Biochemist: The target is the transcriptional regulator WhiB, or possibly one domain of it: MEGWRASAACRNVDPDLFFPVGNGAPALIQAEEAKEICLRCPVREACLDWAMDDARQVTGVWGGLREDERRALKRRLKRRAVGSDRSGGAAAGDRSP

The binder is a nanobody, numbered sequentially along its chain, with this starting sequence: QVQLVESGGGSVQAGGSLRLSCAASGNTDSIENIGWFRQAPGKEREGVAALLLMFDRTYYADSVKGRFTVSLDNAKNTVYLQMNSLKPEDTALYYCAADVSLRGPNWSNLGQYDYWGQGTQVTVSA

Co-folded model of the target and the binder:
């Protein structure tokens, strides 16, 4: 059940830190504080892979990225996949990071 | 993909203790939060306690703080609810629930939980 989570650096940190509310400067400052913890986390890549799984809808800061940054990364990865198969044009559904 | 089975319910006199078990099976590595909920006759289902696995953090409803304790046996994929100093007001059907997405910090929001057990009855007589 715990698995890789047992080594997470966010253990013993207030969980609310990882769920900033809103898009204003206070929420962005909070998100940067959470990211600093993630950057020291020995399981950051496992956490990010978990948060990037299309089967789940995760909010907040995970694996060093805000929710919006993970959405942008997913779109970028889709464009790279289409681009690696590219034969001569822009992918129609893959226009936004 | 996750199955939850509660056990350990029963009848006890006020002041007594019971330990509930929530055994998880299936894709248990997907579980992020285990919550305990209860529903008394004629009342809405309410949050009792929760364990957030990522944070190793427990939460309790004010009505049970100091009396109830959540713990994990990770080897058995089982979460326990130790209930001490039981009161007649604790009489309810008790459910465990699993959140596989961790959609926010609100541990008591029923909508955050994807999988539910069948419930186990706890009856506390005066």
């Amino acid at each position: 059940m715990e698995g890789w989570r047992a080594s997470a650096a966010c253990r013993n940190v207030d969980p609310d830190l990882f769920f900033p509310v809103g898009n204003g400067a206070p929420a962005l400052i909070q998100a940067e504080e959470a990211k600093e913890i993630c950057l020291r986390c020995p399981v950051r890549e496992a956490c990010l892979d978990w948060a990037m799984d299309d089967a789940r809808q995760v909010t907040g800061v995970w694996g060093g990225l805000r929710e919006d940054e993970r959405r942008a990364l997913k779109r970028r990865l889709k464009r790279r996949a289409v681009g690696s198969d590219r034969s001569g044009g822009a992918a129609a559904g893959d226009r936004s990071p | 993909q996750v199955q939850l089975v509660e056990s350990g319910g029963g009848s006890v006199q006020a002041g007594g203790s019971l330990r509930l078990s929530c055994a998880a099976s299936g894709n248990t590595d997907s579980i992020e939060n285990i919550g305990w909920f209860r529903q008394a006759p004629g009342k809405e289902r309410e949050g009792v306690a929760a364990l957030l696995l990522m944070f190793d953090r427990t939460y309790y409803a004010d009505s049970v703080k100091g009396r109830f304790t959540v713990s994990l046996d990770n080897a058995k994929n089982t979460v326990y609810l130790q209930m001490n100093s039981l009161k007649p007001e604790d009489t309810a059907l008790y459910y465990c629930a699993a959140d596989v997405s961790l959609r926010g910090p609100n541990w008591s929001n029923l909508g955050q939980y994807d999988y539910w057990g069948q419930g186990t009855q706890v009856t506390v007589s005066a």

How does it sit?

Structural biologist: Its CDR2 residues M54 and F55 lie against a largely hydrophobic target patch that includes W4, C10, P15, F18, W50 and W62. In CDR1, E32 forms a salt bridge with target R5, while L102 in CDR3 touches target F19, W50 and W62. Framework residues meet the target's N-terminus. All structures and outcomes here are computed, not measured.

Biochemist: The first candidate carries M54L and F55W in CDR2. What happens?

Structural biologist: The modelled interface improves, making this the reference, the design to beat. Binder L54 keeps target W4, R5 and C10, trades W50 for W62 and adds a backbone hydrogen bond to R11. W55 retains the phenylalanine's partners and also reaches target F19. The larger ring plausibly covers more of the patch, though both mutations may contribute.

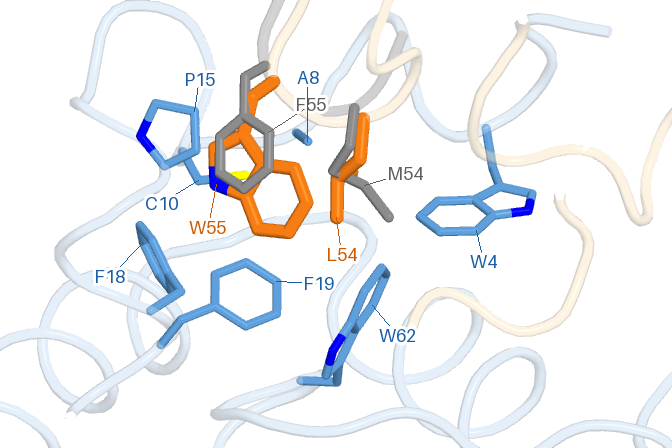
Binder F55W and M54L near target W4, C10, F18, F19 and W62, with old side chains gray, new ones orange and target residues blue. The close-ups each come from a single predicted structure, whose polar contacts are dashed; only those that persist from model to model count as bonds in the text.

Biochemist: What about L53I with D56N, in the same loop?

Structural biologist: Again the modelled interface improves, and both carry forward. Like the leucine, I53 touches target M1 and bonds through its backbone to R11. N56 still rests on target R11 but gives up the salt bridge, while binder D29 gains one with target R5. The pairing with R11 seems dispensable, but neither mutation can take sole credit.

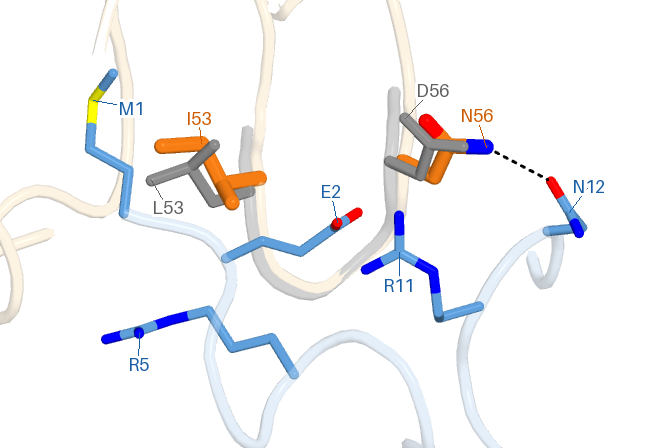
Binder L53I and D56N with target M1, E2, R5, R11 and N12.

Biochemist: And S30Y in CDR1 with G104L in CDR3?

Structural biologist: The modelled interface deteriorates. Y30 leans on target R56, which serine only grazed, and L104 remains as marginal to target F19 and T59 as glycine was. Losing a flexible glycine might strain the loop, but the contacts offer no clear explanation.

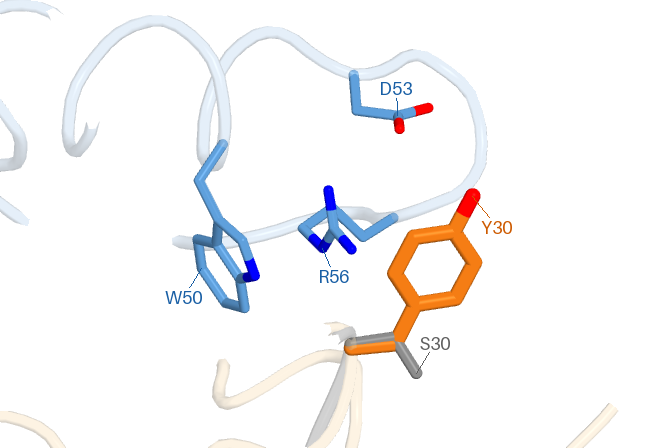
Binder S30Y beside target W50, D53 and R56.

Biochemist: How does L102R fare?

Structural biologist: The modelled interface is essentially unchanged, so leucine stays. Arginine preserves the packing on target F19 and W62 and the backbone hydrogen bond with T59. Its long aliphatic stem can probably stand in for leucine against the rings.

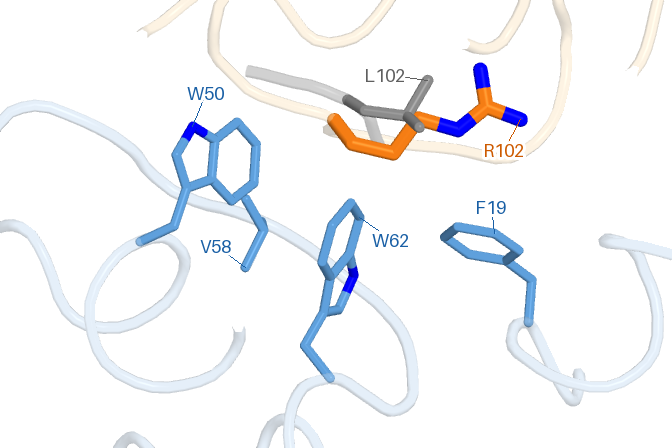
Binder L102R with target F19, W50, V58 and W62.

Biochemist: Suppose E32D shortens the acid in CDR1?

Structural biologist: That leaves the modelled interface about level, and the reference stands. Aspartate keeps the salt bridge to target R5 and the contact with W50, while losing its packing on R5 and W62. The charge may matter more than the reach.

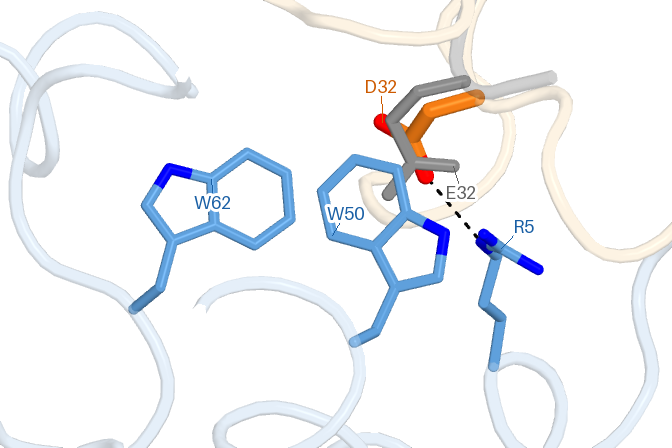
Binder E32D with target R5, W50 and W62.

Biochemist: What does I53T do?

Structural biologist: The modelled interface deteriorates sharply. The backbone bond to target R11 survives, but threonine loses isoleucine's packing on target M1. Binder A24 also loses M1, although I34 picks it up. Both side chains are beta-branched, so I infer that this spot needs hydrophobic bulk.

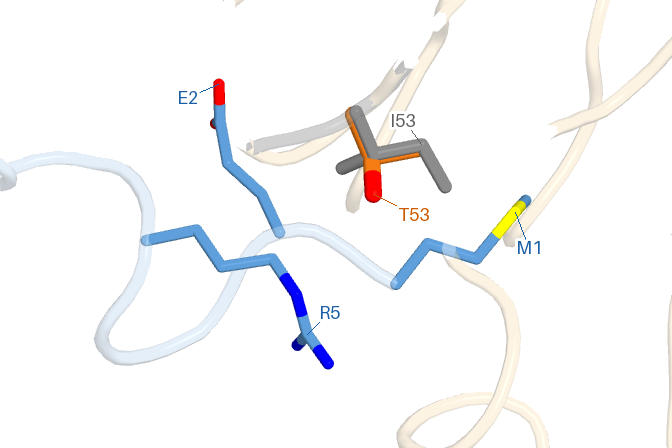
Binder I53T near target M1, E2 and R5.

Biochemist: Next, L54E together with L102S?

Structural biologist: Here the modelled interface deteriorates badly. E54 keeps leucine's packing partners and forms a salt bridge with target R5, but its backbone bond to R11 disappears, as does binder D29's bridge to R5. S102 holds target W62 and T59 but loses F19. A charge in hydrophobic surroundings and reduced ring coverage could each be costly.

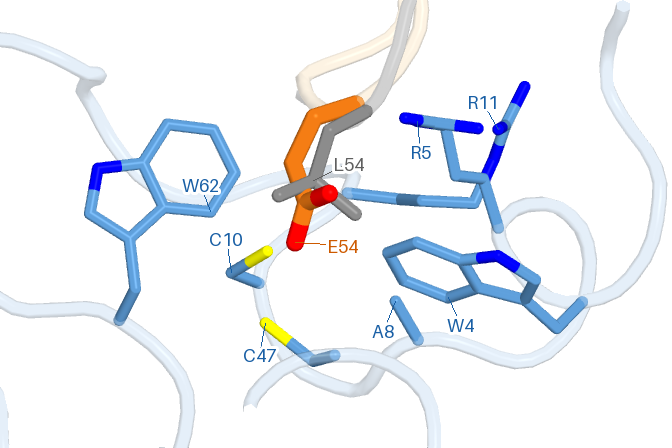
Binder L54E among target W4, R5, C10, R11 and W62.

Biochemist: What comes of I34V in CDR1 plus W55I?

Structural biologist: The modelled interface deteriorates severely, with no reliable placement of the nanobody. In the reference, I34 merely brushes target M1, whereas W55 spans target C10, P15, F18, F19 and W62. Losing that broad ring is the likelier cause, though it is not isolated.

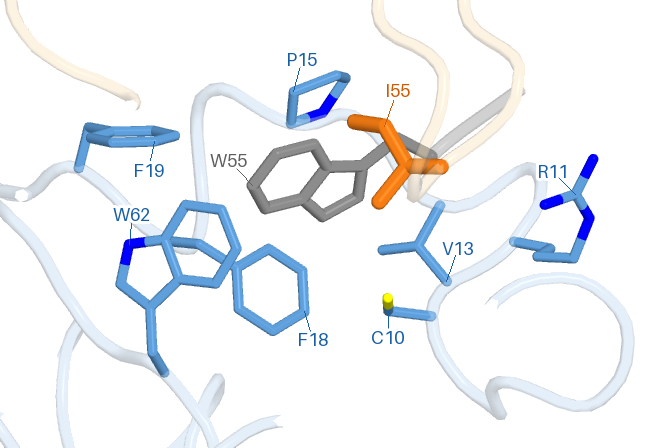
Binder W55I, laid onto the reference pose, with target C10, P15, F18, F19 and W62.

Biochemist: And I53V paired with W55Q?

Structural biologist: The modelled interface again deteriorates greatly, and the pose is too uncertain to read contacts from. Valine shortens the side chain that lay on target M1, and glutamine offers a polar amide where tryptophan met target rings. Either could hurt, although both candidates that replace W55 lose a dependable pose.

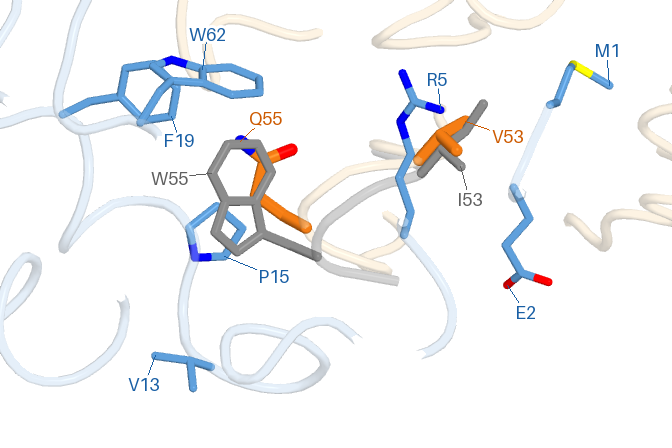
Binder W55Q and I53V, laid onto the reference pose, with target M1, P15, F19 and W62.

Biochemist: How about L54I with S101I in CDR3?

Structural biologist: With that pair, the modelled interface deteriorates. I54 adds target A8 to leucine's partners but loses the backbone bond to R11. I101 stays peripheral like serine, while neighbouring L102 loses its backbone bond with target T59. Branching close to the main chain may disturb either loop.

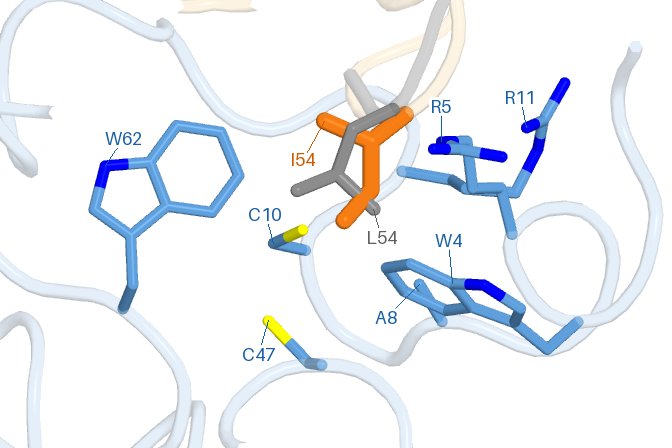
Binder L54I among target W4, R5, A8, C10, R11 and W62.

Biochemist: What does L102M give?

Structural biologist: The modelled interface improves, and this candidate becomes the reference. Methionine keeps leucine's contacts with target F19, W62 and T59 and extends to W50. Binder V100 also regains a backbone bond to target R56. A flexible, uncharged chain seems to fit among these rings better than leucine or arginine.

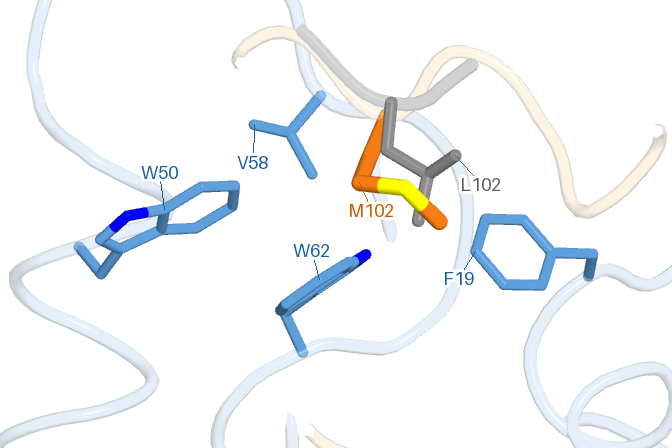
Binder L102M with target F19, W50, V58 and W62.

Biochemist: Back in CDR2, what about L52F?

Structural biologist: There is no appreciable change in the modelled interface, so L52 remains. Both side chains rest on target P15, and the ring finds no additional partner.

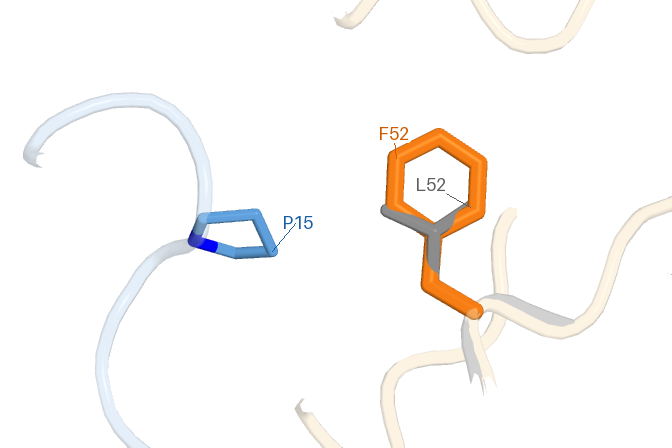
Binder L52F beside target P15.

Biochemist: And E32L combined with N56Q?

Structural biologist: The modelled interface deteriorates steeply. L32 still touches target W50 and W62 but cannot form the salt bridge to R5. Q56 stays on target R11 yet loses asparagine's hydrogen bond to N12, and binder W55 loses its backbone bond there too. Since aspartate is tolerated at 32, I suspect the missing charge, but the glutamine may share the blame.

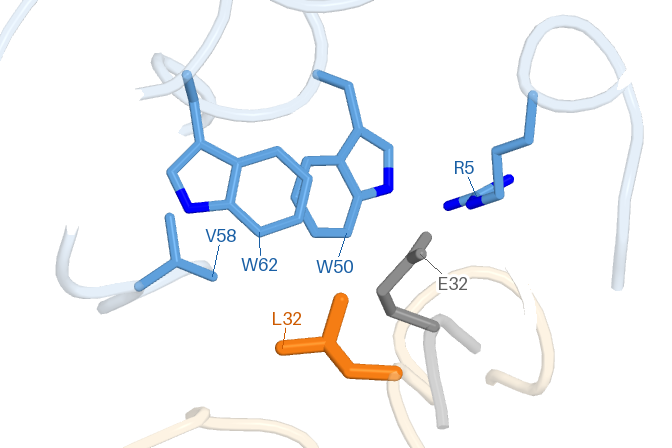
Binder E32L with target R5, W50, V58 and W62.

Biochemist: What if L54M restores the original residue?

Structural biologist: The modelled interface deteriorates. Methionine keeps all of leucine's contacts, including the backbone bond to target R11, and even adds A8 and C47, so the contacts do not explain the decline. Leucine's shape may simply fit better, and touching more residues is no guarantee of improvement.

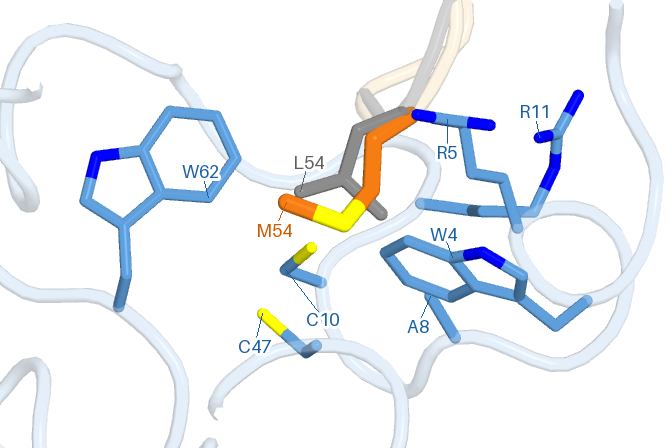
Binder L54M among target W4, R5, A8, C10, C47 and W62.

Biochemist: How does P105V in CDR3 come out?

Structural biologist: The modelled interface holds steady, and proline is retained. Valine keeps target F19 and adds D16, while a backbone bond to target T59 shifts from binder R103 to G104. The loop apparently adjusts without net benefit.

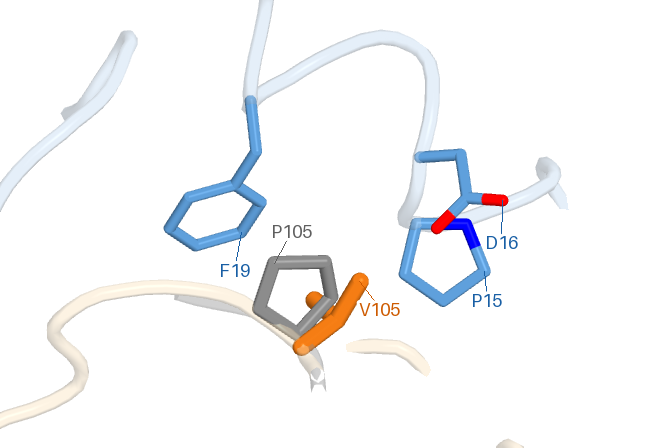
Binder P105V with target P15, D16 and F19.

Biochemist: What about T28I in CDR1 with V100I in CDR3?

Structural biologist: They make little difference to the modelled interface, and neither is kept. Binder residue 28 only skims target M1 either way. Residue 100 bonds to target R56 through its backbone, which presumably makes a slightly larger side chain immaterial.

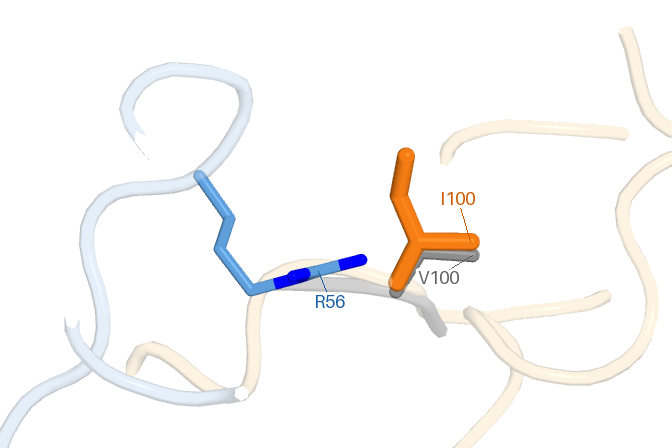
Binder V100I beside target R56.

Biochemist: And S101N?

Structural biologist: The modelled interface stays much the same, so the reference is unchanged. Where serine hardly reached the target, asparagine lies against R56 and hydrogen-bonds to the backbone of Q57. These edge contacts may only replace interactions with water.

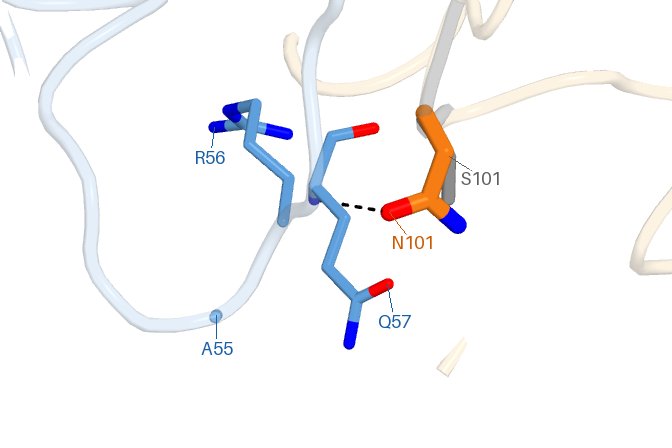
Binder S101N with target A55, R56 and Q57.

Biochemist: Which design is best overall?

Structural biologist: The one carrying L53I, M54L, F55W, D56N and L102M. Its modelled interface is confidently predicted and far better than the starting one. Its sequence is: QVQLVESGGGSVQAGGSLRLSCAASGNTDSIENIGWFRQAPGKEREGVAALLILWNRTYYADSVKGRFTVSLDNAKNTVYLQMNSLKPEDTALYYCAADVSMRGPNWSNLGQYDYWGQGTQVTVSA

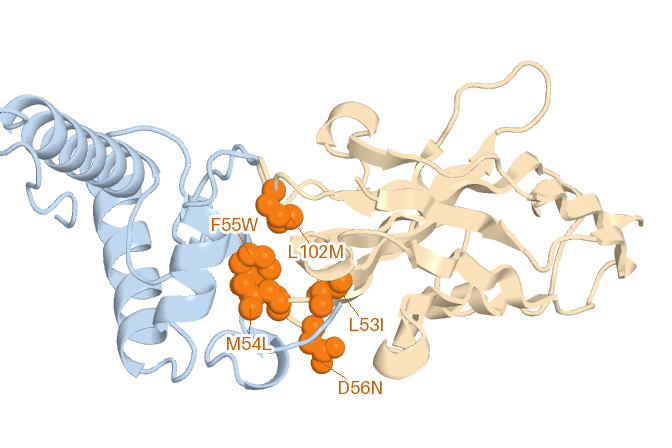
The final complex, with the target pale blue, the binder pale orange and side chains that differ from the start as orange spheres.

Biochemist: So what does this target want from a binder?

Structural biologist: The predictions favor a hydrophobic CDR2 core: isoleucine at 53 against target M1, leucine at 54 among W4, R5, C10 and W62, and tryptophan at 55 across P15, F18 and F19. At binder position 102, they prefer methionine, reaching target F19, W50 and W62. Around that core, they favor an acid at 32 facing target R5 and asparagine at 56 beside R11 and N12, though the evidence for 55, 56 and the charge at 32 rests on paired mutations.

They argue against threonine at 53 and methionine at 54. With less certainty about the individual culprit, they also disfavor charge or beta-branching at 54, a nonaromatic residue at 55, serine at 102 and loss of the acid at 32. Extra bulk at binder positions 28, 52, 100 and 101 brings no predicted gain.